# Substitutions in an antibody Fv against a CsbD-like protein

The target is a CsbD-like domain-containing protein from *Ferrovibrio*.

Target sequence: MPSWDRIEGNWKQFTGKVQERWGELTNDDLDIIAGRREQLVGKIQERYGIVTDQAERQVAAWMNDLVDADSRARPKPSKH

Starting Fv, numbered sequentially along each chain: VH: QVQLQESGPGLVKPSQTLSLTCSFSGFSLDLPVFGIGWIRQPSGKGLEWLAYILGFGHKRYNPSLKSRLTISKDTSKNQVSLKITSVTAADTAVYFCARRRRGTFDYWGQGTLVTVSS VL: DIQMTQSTSSLSASVGDRVTITCRASQRIKDGLAWYQQKPGKAVKLLIYYASRLQSGVPSRFSGSGSGTDYTLTISSLQQEDFATYFCQQTSSDTPTFGQGTKLEIK

Structure prediction before any mutation:
Amino acid sequence: MPSWDRIEGNWKQFTGKVQERWGELTNDDLDIIAGRREQLVGKIQERYGIVTDQAERQVAAWMNDLVDADSRARPKPSKH
Amino acid sequence: QVQLQESGPGLVKPSQTLSLTCSFSGFSLDLPVFGIGWIRQPSGKGLEWLAYILGFGHKRYNPSLKSRLTISKDTSKNQVSLKITSVTAADTAVYFCARRRRGTFDYWGQGTLVTVSS
Amino acid sequence: DIQMTQSTSSLSASVGDRVTITCRASQRIKDGLAWYQQKPGKAVKLLIYYASRLQSGVPSRFSGSGSGTDYTLTISSLQQEDFATYFCQQTSSDTPTFGQGTKLEIK
Repeated sequence: MPSWDRIEGNWKQFTGKVQERWGELTNDDLDIIAGRREQLVGKIQERYGIVTDQAERQVAAWMNDLVDADSRARPKPSKH
Repeated sequence: QVQLQESGPGLVKPSQTLSLTCSFSGFSLDLPVFGIGWIRQPSGKGLEWLAYILGFGHKRYNPSLKSRLTISKDTSKNQVSLKITSVTAADTAVYFCARRRRGTFDYWGQGTLVTVSS
Repeated sequence: DIQMTQSTSSLSASVGDRVTITCRASQRIKDGLAWYQQKPGKAVKLLIYYASRLQSGVPSRFSGSGSGTDYTLTISSLQQEDFATYFCQQTSSDTPTFGQGTKLEIK
């Protein structure tokens, strides 16, 4: 699981994936977030009109999807 | 195979409430990715956004029309409804529903014409 | 509200031409800009999102560019099927607004 320190330090590399999950976030929102978990949660709450617990569950699910995507990105050995 | 289909009354008398239904398939509103929006186009004119609703129920309305608009969803039926109260001839238009994603409308229905006439 | 202006209401071009359609926002929109194609009797089609990203299934002859307040849609080699009206839309706020449209007529 990538840490939030890694996400914050590499924020530009994650903005596309963030907008893919939360398409209501604008480019201005991504600048304000700057890789900070609490800012991401706050902007999701603002744009989607949902409570903190729901936004945090979505962020946790997104973090799990990042782990799964990293695992799938590794090539498998050929069986032939 | 994302599909959206509008249905409406065709003809509405002035001062009545216009009710429109969007039936959709090929995606779910249970995810934060998608919403459904309504856009209209008077004959020979441009596109005017009316409202959208997101999967968790968050709603936005065009500010110039907000007092007359109500958007709602029925997730179990894959339907989104729009009501416009107190219609006038200015509400005559083709009405589209469209899937909202990334702040855009990436798939549109074919539209349904609504005429407001005595 | 952010106003979107397409200063050209119509233009004519021939098959094979390079065509550019412009759109201006009343304030900076940080690439929050989409382009749509509308043909008579057909569903509206999204072409471009985030100013320059090509929607899946859209031919590569379509491209978008611009920044700040000024944005363009380019068709690199006009085809017969590209006769349509083109609209821009800002996606920089939660209140979507459209340009007035530019009708492209093929000679």

All structures and binding effects described here are predicted by computation, not measured by experiment.

## Round 1: light-chain K30S

Light-chain K30S scores below the reference, which is the best design so far and here the starting Fv. In CDR-L1, K30 lies against target N27 and D28 and forms a salt bridge with target D31. Serine keeps the backbone hydrogen bond to N27 and adds a hydrogen bond to D28, but this apparently cannot replace a positive charge on an acidic patch.

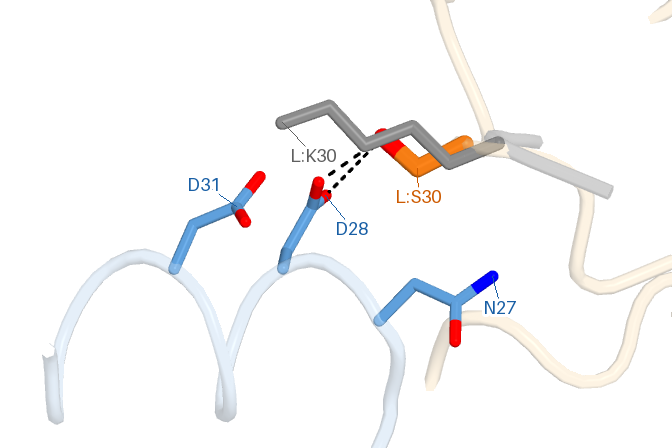
Light-chain K30S with target N27, D28 and D31, showing the old side chain in gray, the new one in orange and target residues in blue. The close-ups each come from a single predicted structure, whose polar contacts are dashed; a bond that most other predictions lack is treated as absent in the text.

## Round 2: heavy-chain R100K + light-chain D94M

With heavy-chain R100K + light-chain D94M, predicted binding is reduced. The lysine in CDR-H3 preserves the salt bridge to target E24. In CDR-L3, methionine rests against target E46 and R47, where aspartate only grazed R47. Elsewhere, heavy-chain R102 and light-chain Y50 gain hydrogen bonds to target G23 and Q19, respectively, while light-chain K30 loses its bond to target N27. Neither substitution can be blamed individually.

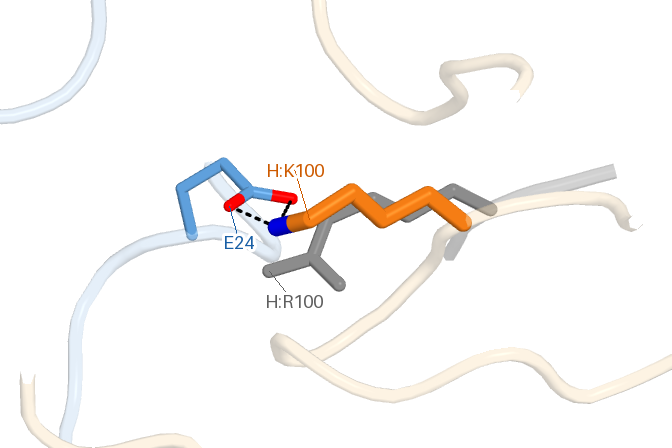
Heavy-chain R100K beside target E24.

## Round 3: heavy-chain R100N

Heavy-chain R100N scores far below the reference. R100 lies against target E24 and pairs with its charge, whereas the variant cannot be placed reliably on the target. Asparagine is short and neutral, so loss of the salt bridge is a likely cause.

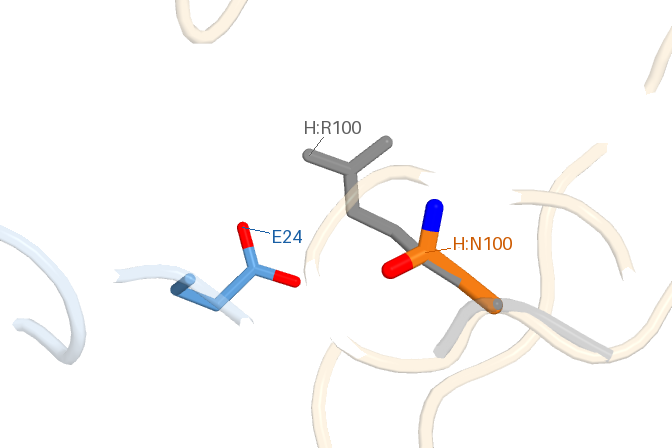
Heavy-chain R100N, overlaid on the earlier design's pose, with target E24.

## Round 4: heavy-chain P32D

Predicted binding is improved by heavy-chain P32D, and the variant becomes the reference. The CDR-H1 proline only brushes target Y48 and Q58, and the aspartate finds no consistent partner in this model. The contacts at this stage do not explain the gain.

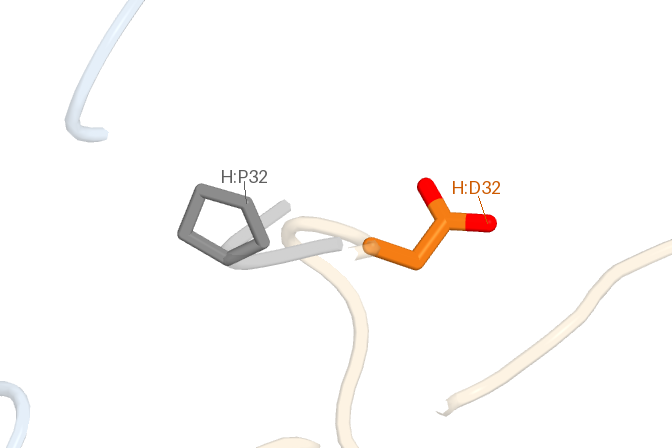
Heavy-chain P32D, with the old binder overlaid on the new pose and no target residue near enough to draw.

## Round 5: heavy-chain Y52H

Heavy-chain Y52H leaves predicted binding essentially unchanged and is not kept. The CDR-H2 tyrosine makes marginal contact with target E24, and histidine makes none that persists, suggesting that little depends on this contact.

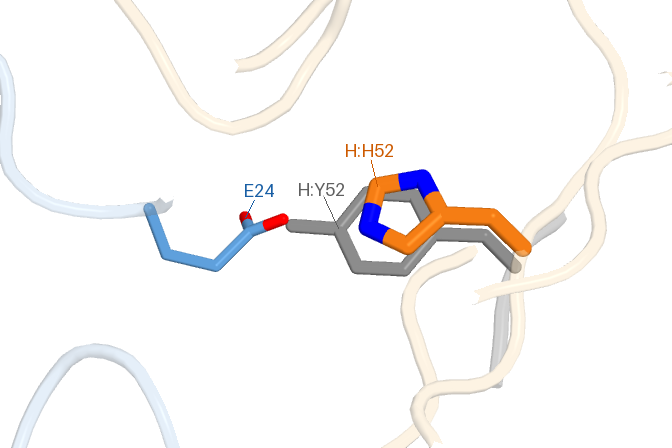
Heavy-chain Y52H near target E24.

## Round 6: light-chain D94F

Light-chain D94F scores about level with the reference, so aspartate stays. In the current reference, D94 forms a salt bridge with target R47. Phenylalanine instead lies against target E46 and R47, and heavy-chain R60 gains a hydrogen bond to the E46 backbone. The new contacts may roughly offset the lost charge pair.

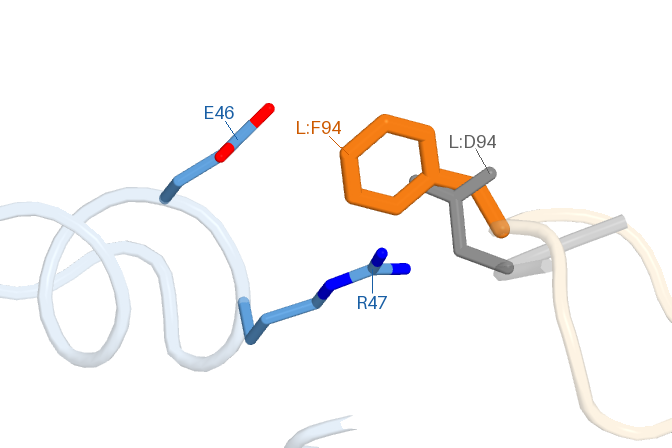
Light-chain D94F with target E46 and R47.

## Round 7: heavy-chain G103R

Heavy-chain G103R is superior by the score and is carried forward. Glycine in CDR-H3 scarcely reaches target G23 and E24. Arginine extends along target E24 and T26, engaging E24 through both a salt bridge and a hydrogen bond to its backbone. Neighbouring heavy-chain R102 also gains a salt bridge with target E20. These additions appear to outweigh any repulsion from the nearby positive charge of target R47.

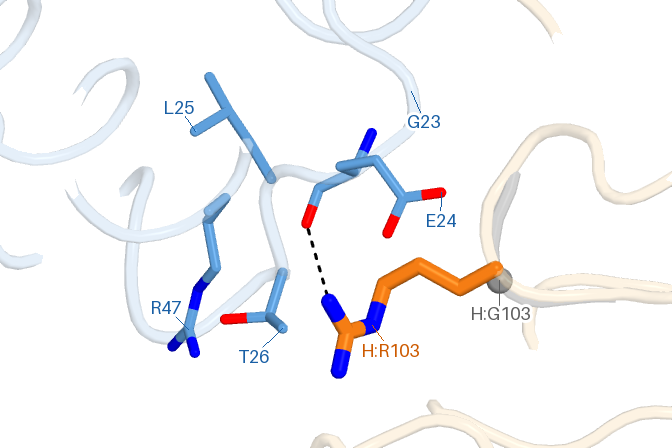
Heavy-chain G103R with target G23, E24, L25, T26 and R47.

## Round 8: heavy-chain D32N + R103S

The heavy-chain D32N + R103S variant is less likely to bind, by the model. In the reference, D32 now forms a salt bridge with target R21 and a hydrogen bond to target Q58, which may account for its earlier benefit. Asparagine exchanges these for contact with target Y48. Serine gives up the arginine's hold on target E24 and T26 for a hydrogen bond to the target G23 backbone. Either loss could contribute.

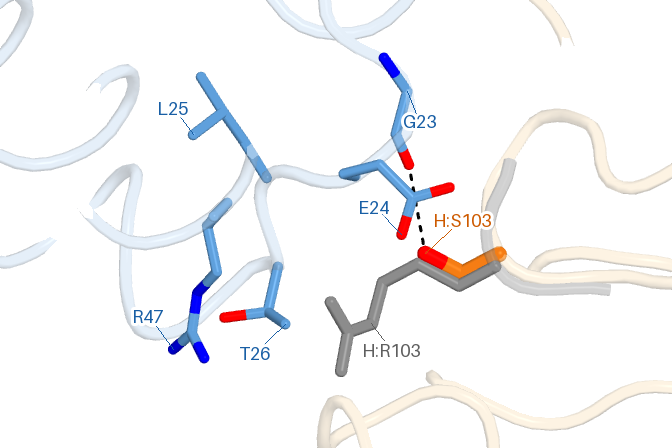
Heavy-chain R103S with target G23 to T26 and R47.

## Round 9: heavy-chain R103S

On its own, heavy-chain R103S also scores below the reference. Serine hydrogen-bonds to the backbone of target G23 but lacks the reach and charge with which arginine engages target E24. This substitution is therefore enough to lower predicted binding, while the effect of heavy-chain D32N remains unresolved.

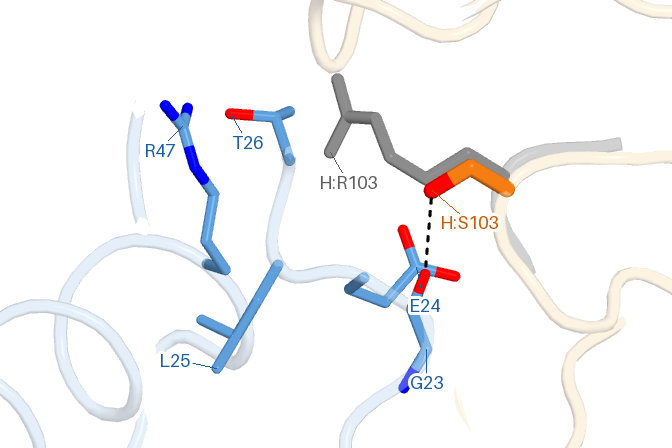
Heavy-chain R103S beside target G23, E24, L25, T26 and R47.

## Round 10: heavy-chain R103K

Heavy-chain R103K sharply reduces predicted binding. Lysine still lies along target E24 and T26 but forms neither the salt bridge nor the backbone hydrogen bond. Positive charge alone seems insufficient, perhaps because arginine's branched guanidinium group can reach several acceptors at once. Serine, which at least bonds to the target backbone, costs less.

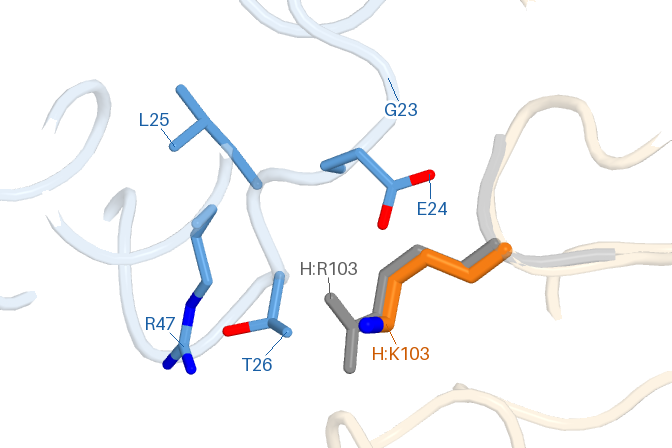
Heavy-chain R103K with target G23 to T26 and R47.

## Round 11: heavy-chain L54Y

Heavy-chain L54Y is far inferior by the score. Like the CDR-H2 leucine, tyrosine sits against target E24 and Y48, and it adds a hydrogen bond to E24. However, heavy-chain H58 loses contact with target G49. The larger ring may disturb a close fit by more than the hydrogen bond repays.

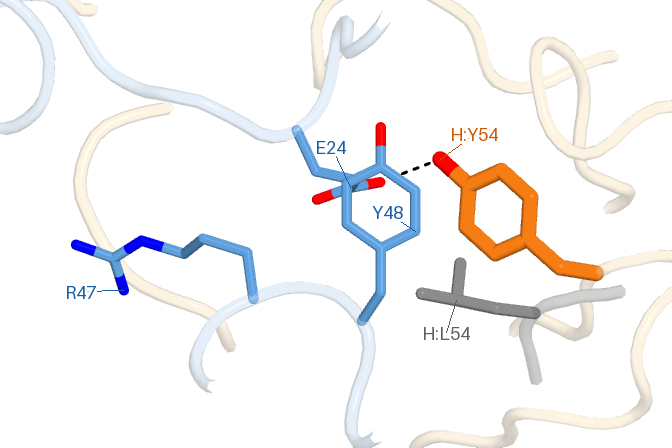
Heavy-chain L54Y with target E24, R47 and Y48.

## Round 12: heavy-chain F56D + light-chain K30R

Together, heavy-chain F56D + light-chain K30R are expected to hurt binding. In CDR-H2, phenylalanine contacts target I50 and Q54, while aspartate retains only I50. The light-chain arginine keeps the lysine's interactions and adds a salt bridge to target D28, but heavy-chain R102 loses its bridge to target E20. A carboxylate against hydrophobic I50 is plausibly unfavorable, although the two substitutions are not separated here.

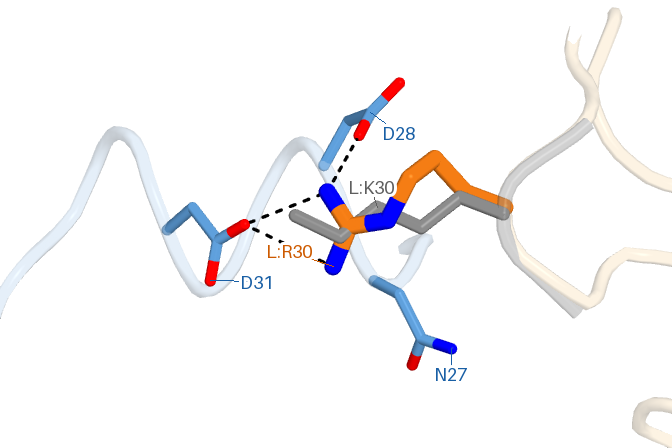
Light-chain K30R with target N27, D28 and D31.

## Round 13: heavy-chain V33E

Predicted binding is about the same with heavy-chain V33E, and the reference stands. Neither valine nor glutamate at this CDR-H1 position engages the target consistently. The salt bridge between heavy-chain R102 and target E20 disappears without evident cost, which suggests it is dispensable.

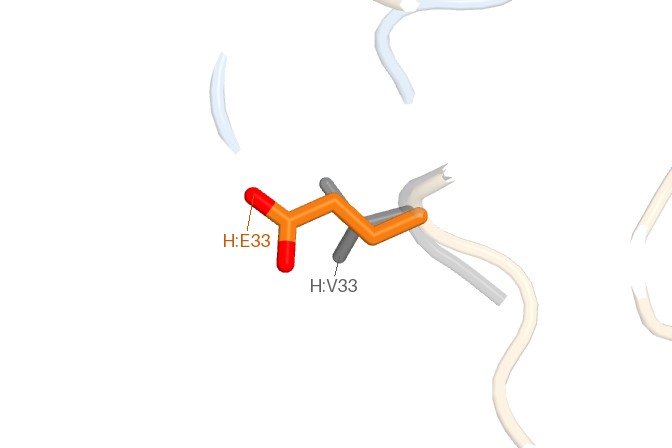
Heavy-chain V33E, with no target residue close enough to show.

## Round 14: heavy-chain F56D + H58Y

Heavy-chain F56D + H58Y scores far below the reference. Aspartate only skims target Y48 and I50, giving up the phenylalanine's packing against target I50 and Q54. Tyrosine keeps the histidine's contacts with target Y48 and G49 and extends to target R47. Both variants containing F56D fare poorly, consistent with a need for a nonpolar side chain there, but the bulkier tyrosine may also contribute.

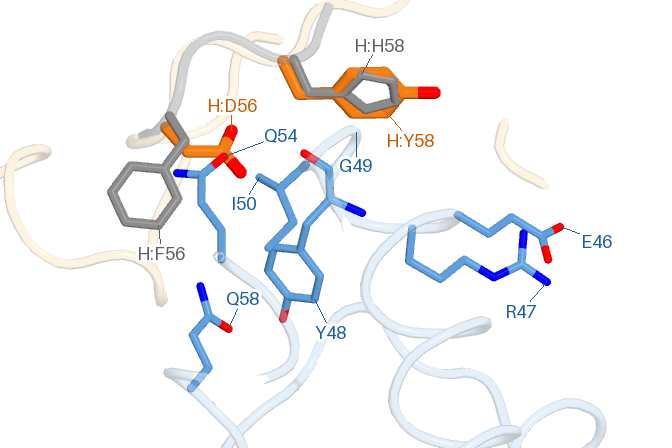
Heavy-chain F56D + H58Y with target E46 to I50, Q54 and Q58.

## Round 15: light-chain D31N

Light-chain D31N makes no appreciable difference to the score and is not adopted. Both side chains sit in CDR-L1 at the limit of contact with target N27, so the charge probably matters little here.

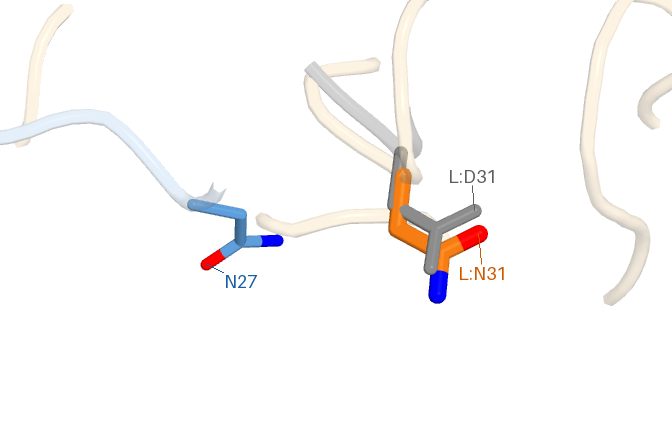
Light-chain D31N near target N27.

## Round 16: heavy-chain V33E + F56L

Heavy-chain V33E + F56L scores above the reference, and both substitutions are carried forward. Leucine keeps the nonpolar contact with target I50 but not the contact with target Q54, and glutamate again has no lasting partner. Heavy-chain R102 loses its bridge to target E20, and light-chain D94 comes near target E24, which is also negative.

Because V33E alone is neutral, the gain probably comes from F56L or from the combination. A smaller aliphatic side chain may fit I50 better, but the contacts themselves offer no clear explanation.

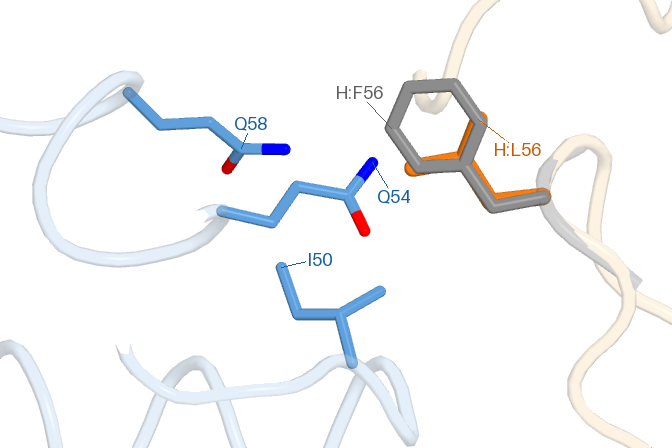
Heavy-chain F56L with target I50, Q54 and Q58.

## Round 17: light-chain D94N

Light-chain D94N reduces predicted binding. Asparagine removes the negative charge near target E24, but it also turns the salt bridge with target R47 into a hydrogen bond. The attraction to R47 seems to be worth more than the relief from repulsion, and asparagine lacks the added packing seen with phenylalanine.

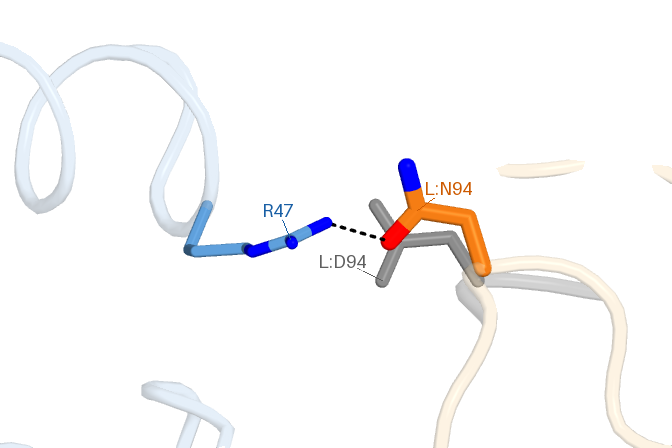
Light-chain D94N beside target R47.

## Round 18: heavy-chain L56G + R103K

By the model, heavy-chain L56G + R103K makes the Fv much less likely to bind. Glycine loses the contact with target I50, and lysine again lacks the salt bridge and backbone hydrogen bond to target E24. Light-chain D94 is no longer close to E24, but this does not rescue the variant. R103K alone already carries a large cost, so the share due to L56G is unknown.

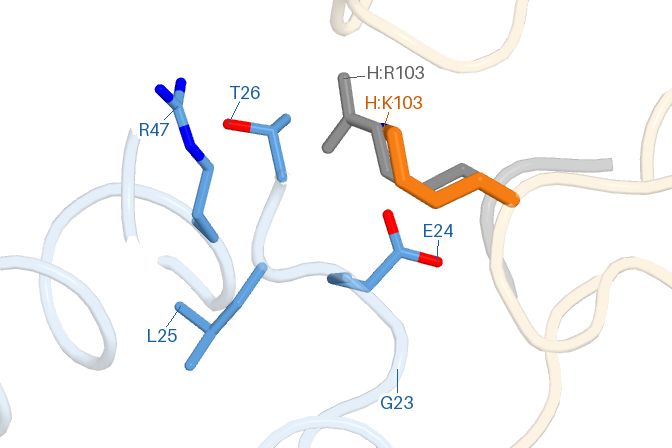
Heavy-chain R103K beside target G23, E24, L25, T26 and R47.

## Final design: heavy-chain P32D + V33E + F56L + G103R

The best design is the reference established in round 16. It scores far above the starting Fv, and its interface is predicted with confidence.

Final sequence: VH: QVQLQESGPGLVKPSQTLSLTCSFSGFSLDLDEFGIGWIRQPSGKGLEWLAYILGLGHKRYNPSLKSRLTISKDTSKNQVSLKITSVTAADTAVYFCARRRRRTFDYWGQGTLVTVSS VL: DIQMTQSTSSLSASVGDRVTITCRASQRIKDGLAWYQQKPGKAVKLLIYYASRLQSGVPSRFSGSGSGTDYTLTISSLQQEDFATYFCQQTSSDTPTFGQGTKLEIK

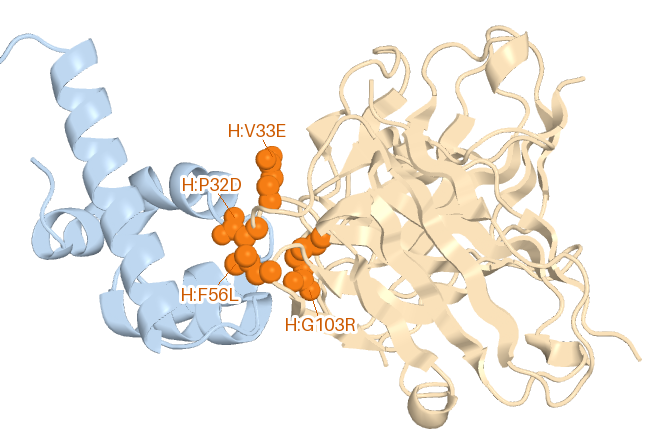
The final complex, with the target in pale blue, the binder in pale orange and side chains that differ from the start as orange spheres.

## What the predictions favor against this target

The predictions favor arginines at heavy-chain 100 and 103, both paired with E24 in a target loop, with R103 also bonding to the backbone. Complementary charges surround this site: light-chain K30 pairs with target D31, light-chain D94 with target R47, and heavy-chain D32 with target R21. Phenylalanine is tolerated at light-chain 94. Light-chain Y50 contacts target Q19 but is never varied.

Against target Y48, G49 and I50, the preferred CDR-H2 has leucines at heavy-chain 54 and 56 and retains histidine at 58. Nonpolar side chains of moderate size appear to suit the first two positions.

The predictions argue most strongly against heavy-chain R100N, R103K and L54Y. They also disfavor trading a salt bridge for a small neutral residue, as in heavy-chain R103S, light-chain K30S and light-chain D94N. Aspartate and glycine at heavy-chain 56 look unpromising as well, although that evidence comes only from paired substitutions.